The target was a putative transcription regulator with an HTH domain, from Acidobacteriota.

Target sequence: MEKMAVKAINKAAYGRLLLRTLPCLIETEEENGRVVAFLEKLDTRGDLTAEEEKLAELLTLLVRQFEDTHYQLGEASPVEALRAFMEFRSLRQRDLIPVFGASSVVSDVLNGKRSISKTHARKLAEFFHASISHFI

Starting nanobody, numbered sequentially rather than by an antibody scheme: QVKLQQSGGGLVQPGGSLRLSCAASESISSIRQAGWYRQAPGNQRELVATIRDDGETRYADSVKGRFTISRDNAKNTVYLQMNNLEPGDTAVYYCNLVASGLGEPLYFYWGQGTQVTVSS

Folding the sequences together gives this model.
Amino acid sequence: MEKMAVKAINKAAYGRLLLRTLPCLIETEEENGRVVAFLEKLDTRGDLTAEEEKLAELLTLLVRQFEDTHYQLGEASPVEALRAFMEFRSLRQRDLIPVFGASSVVSDVLNGKRSISKTHARKLAEFFHASISHFI
Amino acid sequence: QVKLQQSGGGLVQPGGSLRLSCAASESISSIRQAGWYRQAPGNQRELVATIRDDGETRYADSVKGRFTISRDNAKNTVYLQMNNLEPGDTAVYYCNLVASGLGEPLYFYWGQGTQVTVSS
Repeated sequence: MEKMAVKAINKAAYGRLLLRTLPCLIETEEENGRVVAFLEKLDTRGDLTAEEEKLAELLTLLVRQFEDTHYQLGEASPVEALRAFMEFRSLRQRDLIPVFGASSVVSDVLNGKRSISKTHARKLAEFFHASISHFI
Repeated sequence: QVKLQQSGGGLVQPGGSLRLSCAASESISSIRQAGWYRQAPGNQRELVATIRDDGETRYADSVKGRFTISRDNAKNTVYLQMNNLEPGDTAVYYCNLVASGLGEPLYFYWGQGTQVTVSS
């Protein structure tokens, strides 16, 4: 298990992010859509600050809680979901190299030897245009 | 809230037949594909059959000619007719629905699983 080191964040910068986003428990599909859109904007930039990463983690958990509660997606592991997405799009393992970086990483993930990181889960959600909840 | 409810599994002798059903509790606004997967102990979940919204079907080689997927759009239900069952068909069967609204992310819904056991 990898533990992230606690990194100092700039409190004023984080506070400004919180004021712009006003994170709360998500109760409607409209709210969930706004949070997802914000996460997509962050991921498009690709060079997140420590404050933005921390906020993205919080918002991702809020999205997962809403979608688990309101969509009842059922029980499939992240790898089982990934295989089903690949089948739906008729993809082979090599088509996932842009997401995971190397063919060996793709193979290890699909065979259960390596778990899907939160960073990879966000990339998969963007790649498939799908809810991140499937991959975390 | 959408929920998938499966039924129709059970114990059967080789050569027998079963019909699996998977009903969505509410309409899903855009169902692109429905399907069945199965998982035997110690194995990965594998595709059995799919049916797309244009009616195109696909089958795993191991079930072609024996299994038929169909869909009743009025009931929002997907069926898997399984004939000439073999012990190798023993598994938990999961239905799957792939849905998206206009401009919305894809959502994959999974049923709770139904045990099918073909005695040897």

All structures, and every gain, loss or lack of change in binding, were computed rather than measured.

Changing the nanobody's Tyr109 to Glu, in CDR3, was predicted to weaken binding greatly. Tyr109 had packed against target Tyr71, and the mutant could not be placed on the target with confidence. A charged carboxylate was probably a poor replacement for a ring lying against another ring. The starting design remained the current lead.

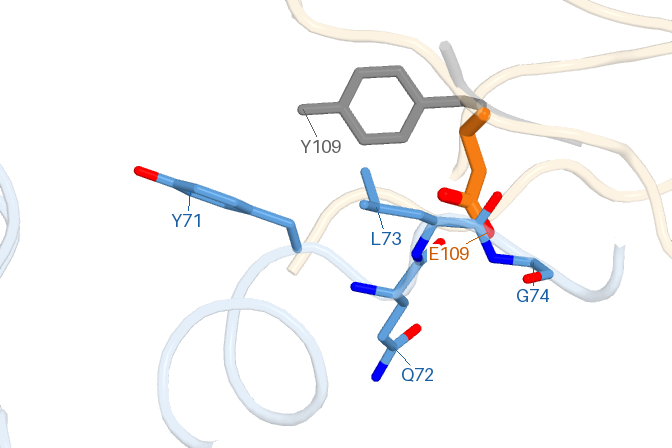
Tyr109 to Glu, overlaid on the earlier pose near target Tyr71 and Leu73, with the old side chain gray, the new one orange and target residues blue. The close-ups each come from a single predicted structure, whose polar contacts are dashed; only those that persist from model to model count as bonds in the text.

A mutant combining Glu104 to Leu and Phe108 to Gly, both in CDR3, was predicted to bind much more weakly. Glu104 had hydrogen-bonded through its backbone to target His129. Phe108 had packed against target Ala84, Phe85 and Phe88, with a backbone hydrogen bond to His134. No reliable complex emerged. Glycine may have left that hydrophobic patch uncovered and loosened the loop, although the two substitutions were not separated.

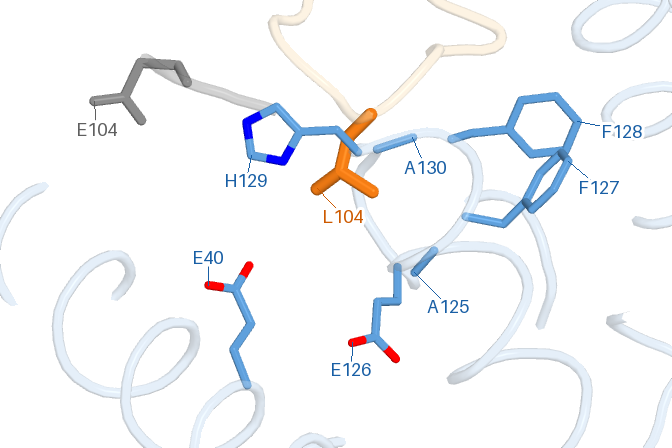
Glu104 to Leu, overlaid on the earlier pose near target Glu40, Phe128, His129 and Ala130.

Arg58 to Met in CDR2, together with Leu106 to Val in CDR3, was predicted to weaken binding. Arg58 had formed a salt bridge with target Glu87, whereas the neutral methionine found no stable partner. The shorter valine kept its packing on target Phe85 and its backbone pairing with His129, but lost Phe88, Ala130 and the backbone bond to Ser131. Either the missing charge or the reduced reach could have been responsible.

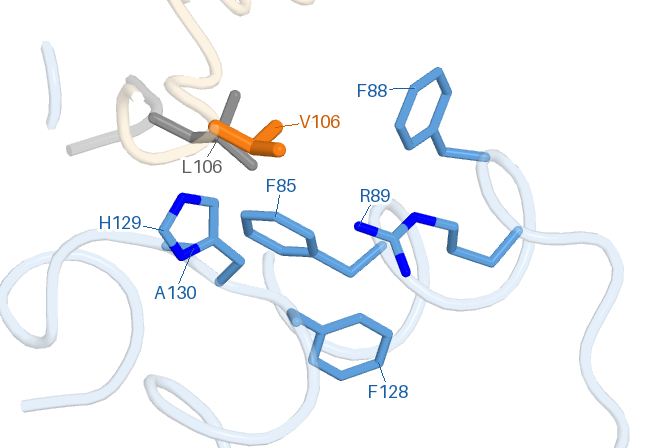
Leu106 to Val, with target Phe85, Phe88, His129 and Ala130.

With Val98 to Phe and Tyr107 to Arg, both in CDR3, the nanobody was predicted to bind far more weakly. Val98 had rested on target Phe88, while Tyr107 had hydrogen-bonded to target Glu67 and packed against it, Tyr71 and Ser131. The mutant's binding mode was uncertain. Crowding at position 98 and the loss of a flat ring at 107 were both plausible causes.

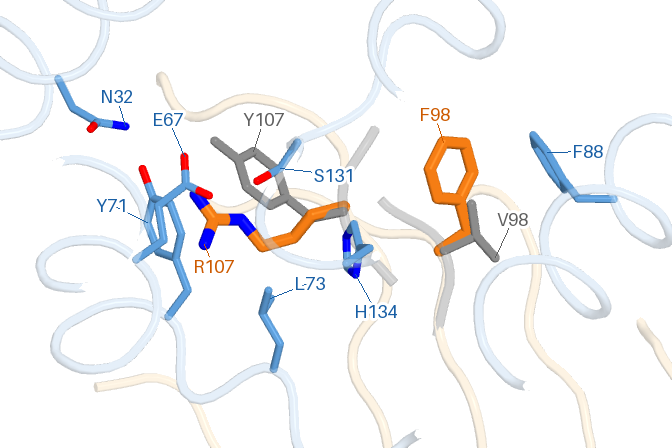
Tyr107 to Arg and Val98 to Phe, overlaid on the earlier pose near target Glu67, Tyr71, Phe88 and Ser131.

The single substitution Val98 to Met was predicted to weaken binding. Methionine reached beyond target Phe88 to Ala84 and Phe85, but the nanobody's Phe108 lost its packing on Phe88, and its framework Gln44 lost hydrogen bonds to target Arg83 and Leu110. The longer side chain may have competed for surface that Phe108 already covered.

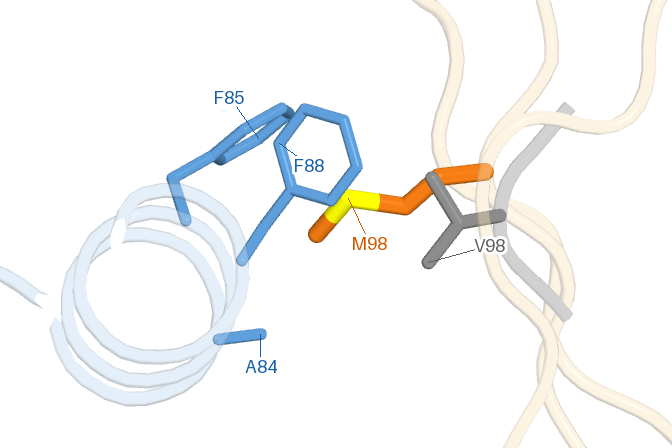
Val98 to Met, with target Ala84, Phe85 and Phe88.

Arg52 to Leu in CDR2, paired with Phe108 to His, gave a mutant predicted to bind much more weakly. Both original side chains had lain against target Phe88, and no dependable model of the new complex was obtained. Leucine lacked arginine's reach, and histidine brought polar atoms to a hydrophobic patch; either might have disturbed the site.

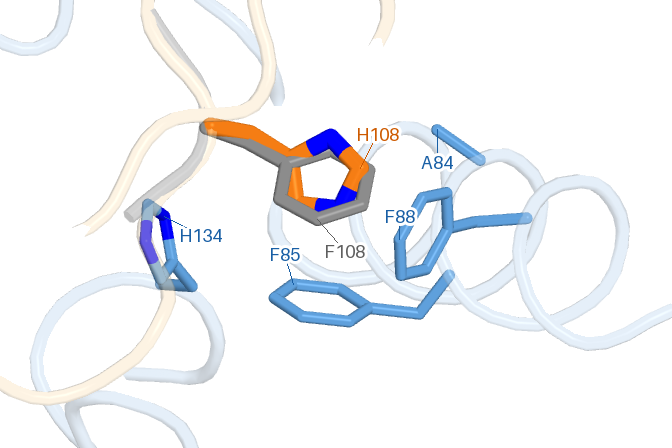
Phe108 to His, overlaid on the earlier pose near target Ala84, Phe85, Phe88 and His134.

Three CDR3 substitutions, Gly103 to Phe, Leu106 to Phe and Phe108 to Pro, were together predicted to weaken binding severely. Gly103 had only grazed target His129, whereas residues 106 and 108 had packed on target Phe85 and Phe88 and made backbone hydrogen bonds. The mutant had no well-defined placement. Proline lacks a backbone NH and restricts the chain, and the new rings added bulk, so the loop may have lost its fit in several ways.

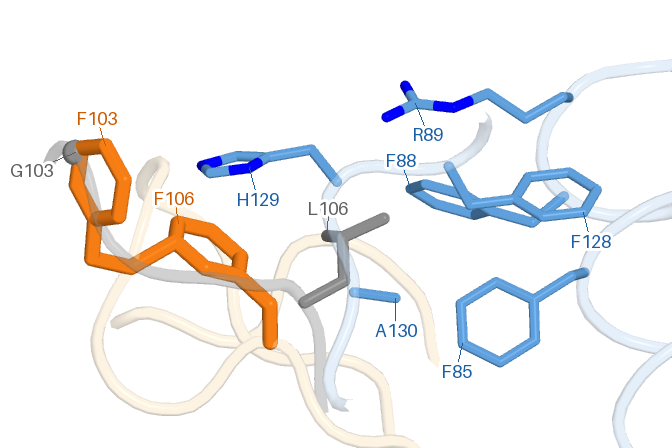
Leu106 to Phe and Gly103 to Phe, overlaid on the earlier pose near target Phe85, Phe88 and His129.

The mutant carrying only Phe108 to Leu was predicted to bind more tightly. Leucine retained the packing on target Ala84 and Phe85 and the backbone bond to His134, gave up Phe88, and newly packed against Ala81 and His134. Elsewhere, the nanobody's Thr50 gained contact with target Glu87, while its Gln1 lost contact with target Thr69 and His70. A branched aliphatic side chain apparently fitted this helical surface better than a rigid ring. This mutant became the current lead.

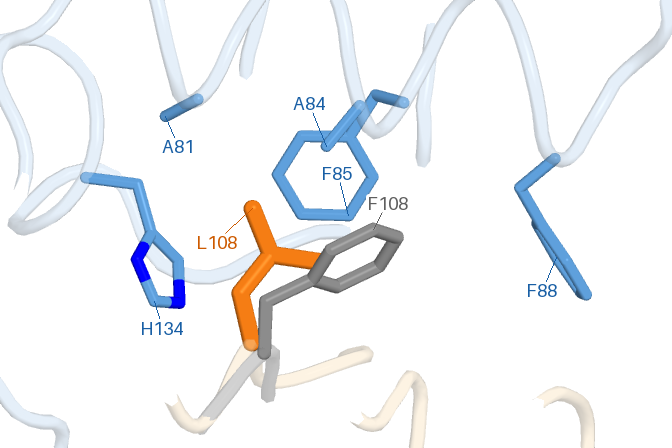
Phe108 to Leu, with target Ala81, Ala84, Phe85, Phe88 and His134.

Adding Arg32 to Lys in CDR1 and Pro105 to Arg in CDR3 was predicted to strengthen binding. Lysine packed on target Phe88 as arginine had. Pro105 had packed only on target Ala130, whereas Arg105 also reached Val36, His129 and Ser131 and formed a salt bridge with Glu40. The nanobody's Gly103 gained a backbone hydrogen bond to target His129. The new contacts pointed toward position 105, although neither substitution was tested alone. Both were carried forward.

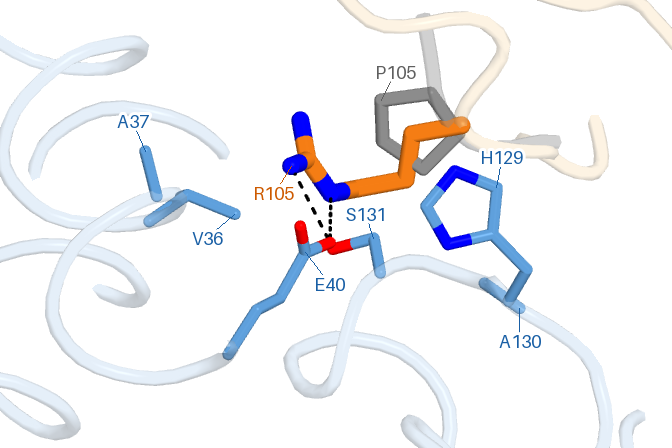
Pro105 to Arg, with target Val36, Glu40, His129, Ala130 and Ser131.

A mutant with Val98 to Ile, Leu102 to Tyr and Tyr109 to Met, all in CDR3, was predicted to bind more tightly than the current lead. Ile98 stayed on target Phe88, and Met109 packed on target Tyr71, where the tyrosine in the current lead had lain on Leu73. Leu102 had merely brushed target Glu29 and Gly33. Tyr102 instead packed among target Val36, Leu39, Glu40, Thr60 and Val63 and hydrogen-bonded to Asp43, while its backbone bonded to Glu67. A ring with a polar tip seemed well suited to this partly hydrophobic, partly acidic site between helices.

The nanobody's Val2 also gained contacts with target His70 and Tyr71, while its Arg105 left target Val36 and Glu40. The shares of the three substitutions were not resolved by this mutant, which became the current lead.

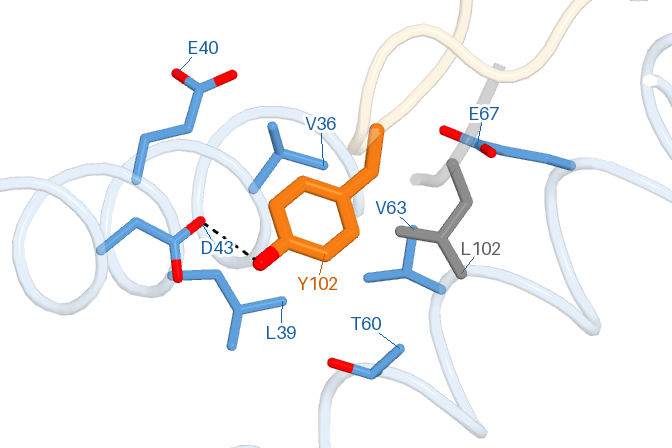
Leu102 to Tyr, with the earlier nanobody overlaid on the new pose, among target Val36, Leu39, Glu40, Asp43, Thr60, Val63 and Glu67.

Tyr102 to Ala, on its own, was predicted to weaken binding. Alanine lost the whole tyrosine site and contacted only target Glu29. The nanobody's Arg105 returned to target Val36 and formed a salt bridge with Glu67, but this evidently did not compensate, and its Val2 no longer packed on target His70 and Tyr71. The comparison supported a contribution from Tyr102 itself, which was retained.

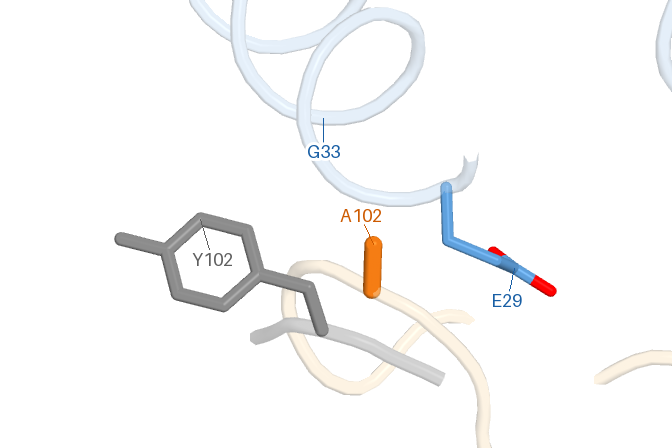
Tyr102 to Ala, with the earlier nanobody overlaid on the new pose, near target Glu29 and Gly33.

The CDR3 pair Asn96 to Tyr and Leu108 to Tyr was predicted to weaken binding greatly. Asn96 had only skimmed target Ala84, and Tyr96 did no more at Glu87. Tyr108 preserved the leucine's contacts and added target Ala76, but the nanobody shifted, and its framework residues Tyr37 and Gln44 lost contact with target Ala84 and Leu110, respectively. One or both rings may have been too bulky to let the surfaces settle together.

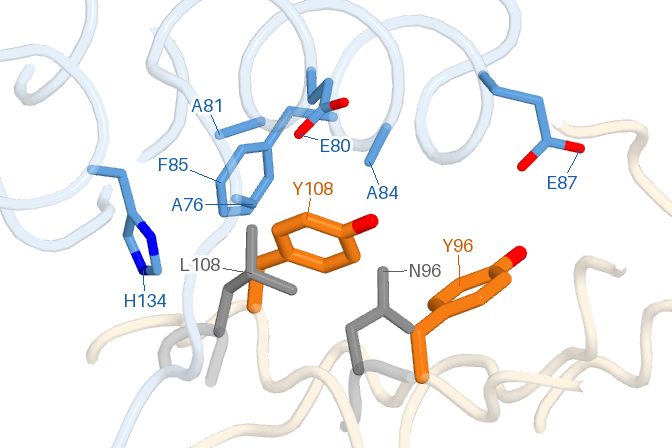
Leu108 to Tyr and Asn96 to Tyr, with target Ala76, Ala81, Ala84, Phe85 and Glu87.

After the CDR1 substitution Ile28 to Lys, the nanobody was predicted to bind more weakly. Isoleucine had made only glancing contact with target Tyr71, and lysine made no lasting contact, which by itself explained little. The nanobody's Val2 also lost its packing on target His70 and Tyr71, so Ile28 may have helped indirectly by supporting that edge of the interface.

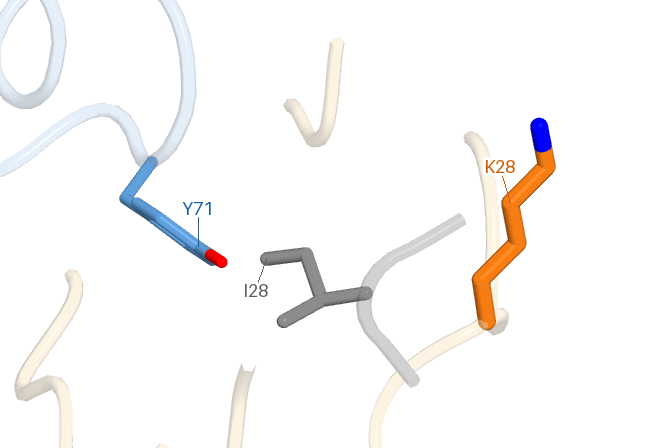
Ile28 to Lys, with target Tyr71.

Glu26 to Thr in CDR1, combined with Arg58 to His and Tyr102 to His, was predicted to weaken binding. Thr26 removed a likely repulsion from target Glu29 but also a hydrogen bond to His70. His58 still hydrogen-bonded to target Glu87, yet lacked the arginine's salt bridge and its bonds to Ser90 and the Glu87 backbone. His102 left the tyrosine site and only brushed target Glu29, Gly33 and Tyr71. Any of these losses could have contributed.

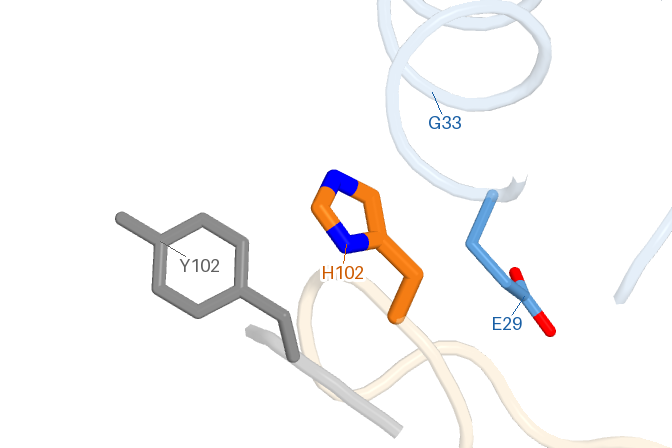
Tyr102 to His, with the earlier nanobody overlaid on the new pose, near target Glu29 and Gly33.

Thr50 to Asn, in CDR2, was predicted to leave binding essentially unchanged. Asparagine kept the hydrogen bond to target Glu87 but not the packing against it. The nanobody's Gln33 also lost its bond to that glutamate, and its Arg58 lost a bond to the glutamate's backbone. Either small polar side chain appeared adequate here, and the current lead kept threonine.

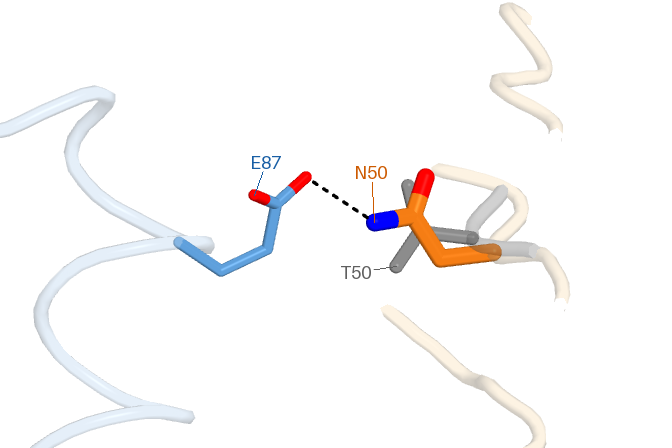
Thr50 to Asn, with target Glu87.

A mutant with Tyr102 to Ile and Tyr107 to Phe was predicted to bind more weakly. Like alanine and histidine, Ile102 did not occupy the tyrosine site, and it packed only on target Glu29. Phe107 still packed against target Glu67, Tyr71 and Ser131, but lost the tyrosine's hydrogen bonds to Glu67 and Asp68. Because a change at 102 alone had already weakened predicted binding, the value of the hydroxyl at 107 remained uncertain.

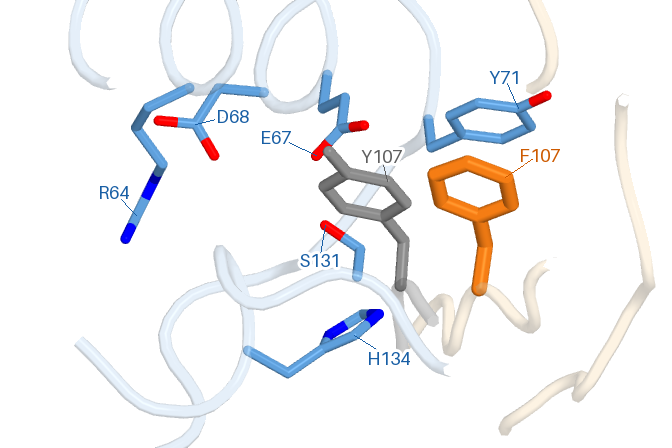
Tyr107 to Phe, with target Glu67, Asp68, Tyr71 and Ser131.

Reverting Lys32 to Arg and Met109 to Tyr, while changing Arg105 to Tyr, was predicted to weaken binding. The reverted residues kept their packing on target Phe88 and Tyr71, respectively. In the current lead, Arg105 had formed a salt bridge with target Asp68 despite lying close to the like-charged Arg64. Tyr105 packed on target Val36, His129 and Ala130 but lost that bridge, and the nanobody's Val2 came away from target His70 and Tyr71. Either loss might have mattered, and none of these substitutions was kept.

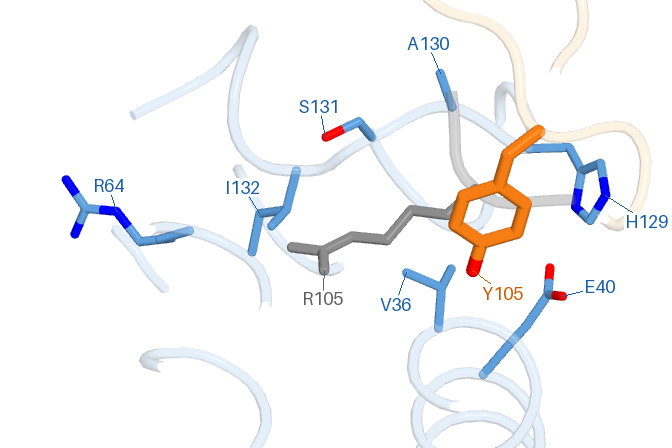
Arg105 to Tyr, with target Val36, Arg64, His129, Ala130 and Ser131.

The best design overall carried Arg32 to Lys, Val98 to Ile, Leu102 to Tyr, Pro105 to Arg, Phe108 to Leu and Tyr109 to Met. It had a confidently modelled interface and was predicted to bind much more tightly than the starting nanobody.

Final sequence: QVKLQQSGGGLVQPGGSLRLSCAASESISSIKQAGWYRQAPGNQRELVATIRDDGETRYADSVKGRFTISRDNAKNTVYLQMNNLEPGDTAVYYCNLIASGYGERLYLMWGQGTQVTVSS

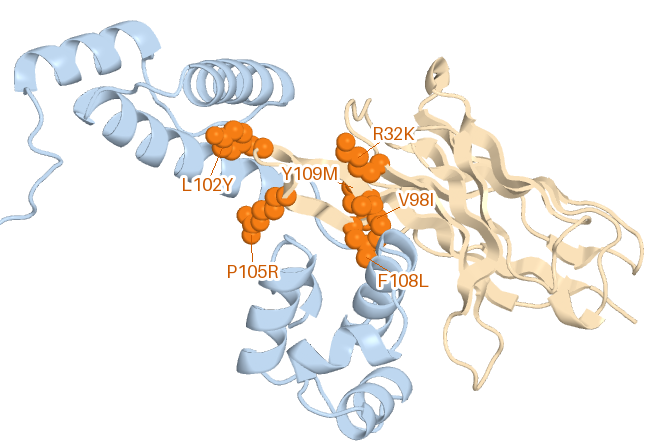
The whole final complex, with the target pale blue, the nanobody pale orange and side chains that differ from the start as orange spheres.

The predictions favored an interface carried mainly by CDR3. Nanobody Ile98, Leu106 and Leu108 covered the hydrophobic surface of target Ala81, Ala84, Phe85 and Phe88 with branched aliphatic side chains, while the loop's backbone bonded to target His129 and His134. Single substitutions supported leucine at 108 and tyrosine at 102, where the ring packed between target helices and bonded to Asp43. Less directly, the predictions favored arginines at 58 and 105 facing target Glu87 and Asp68, tyrosine at 107 beside target Glu67, and an uncharged, hydrophobic residue at 109 against target Tyr71. Position 50 accepted either threonine or asparagine.

The predictions disfavored glutamate at 109, lysine at 28, methionine at 98 and the loss of tyrosine at 102. Glycine, proline, histidine and tyrosine at 108, and added aromatic bulk at 96, 98, 103 or 106, also warranted caution, although each was tested only alongside other substitutions.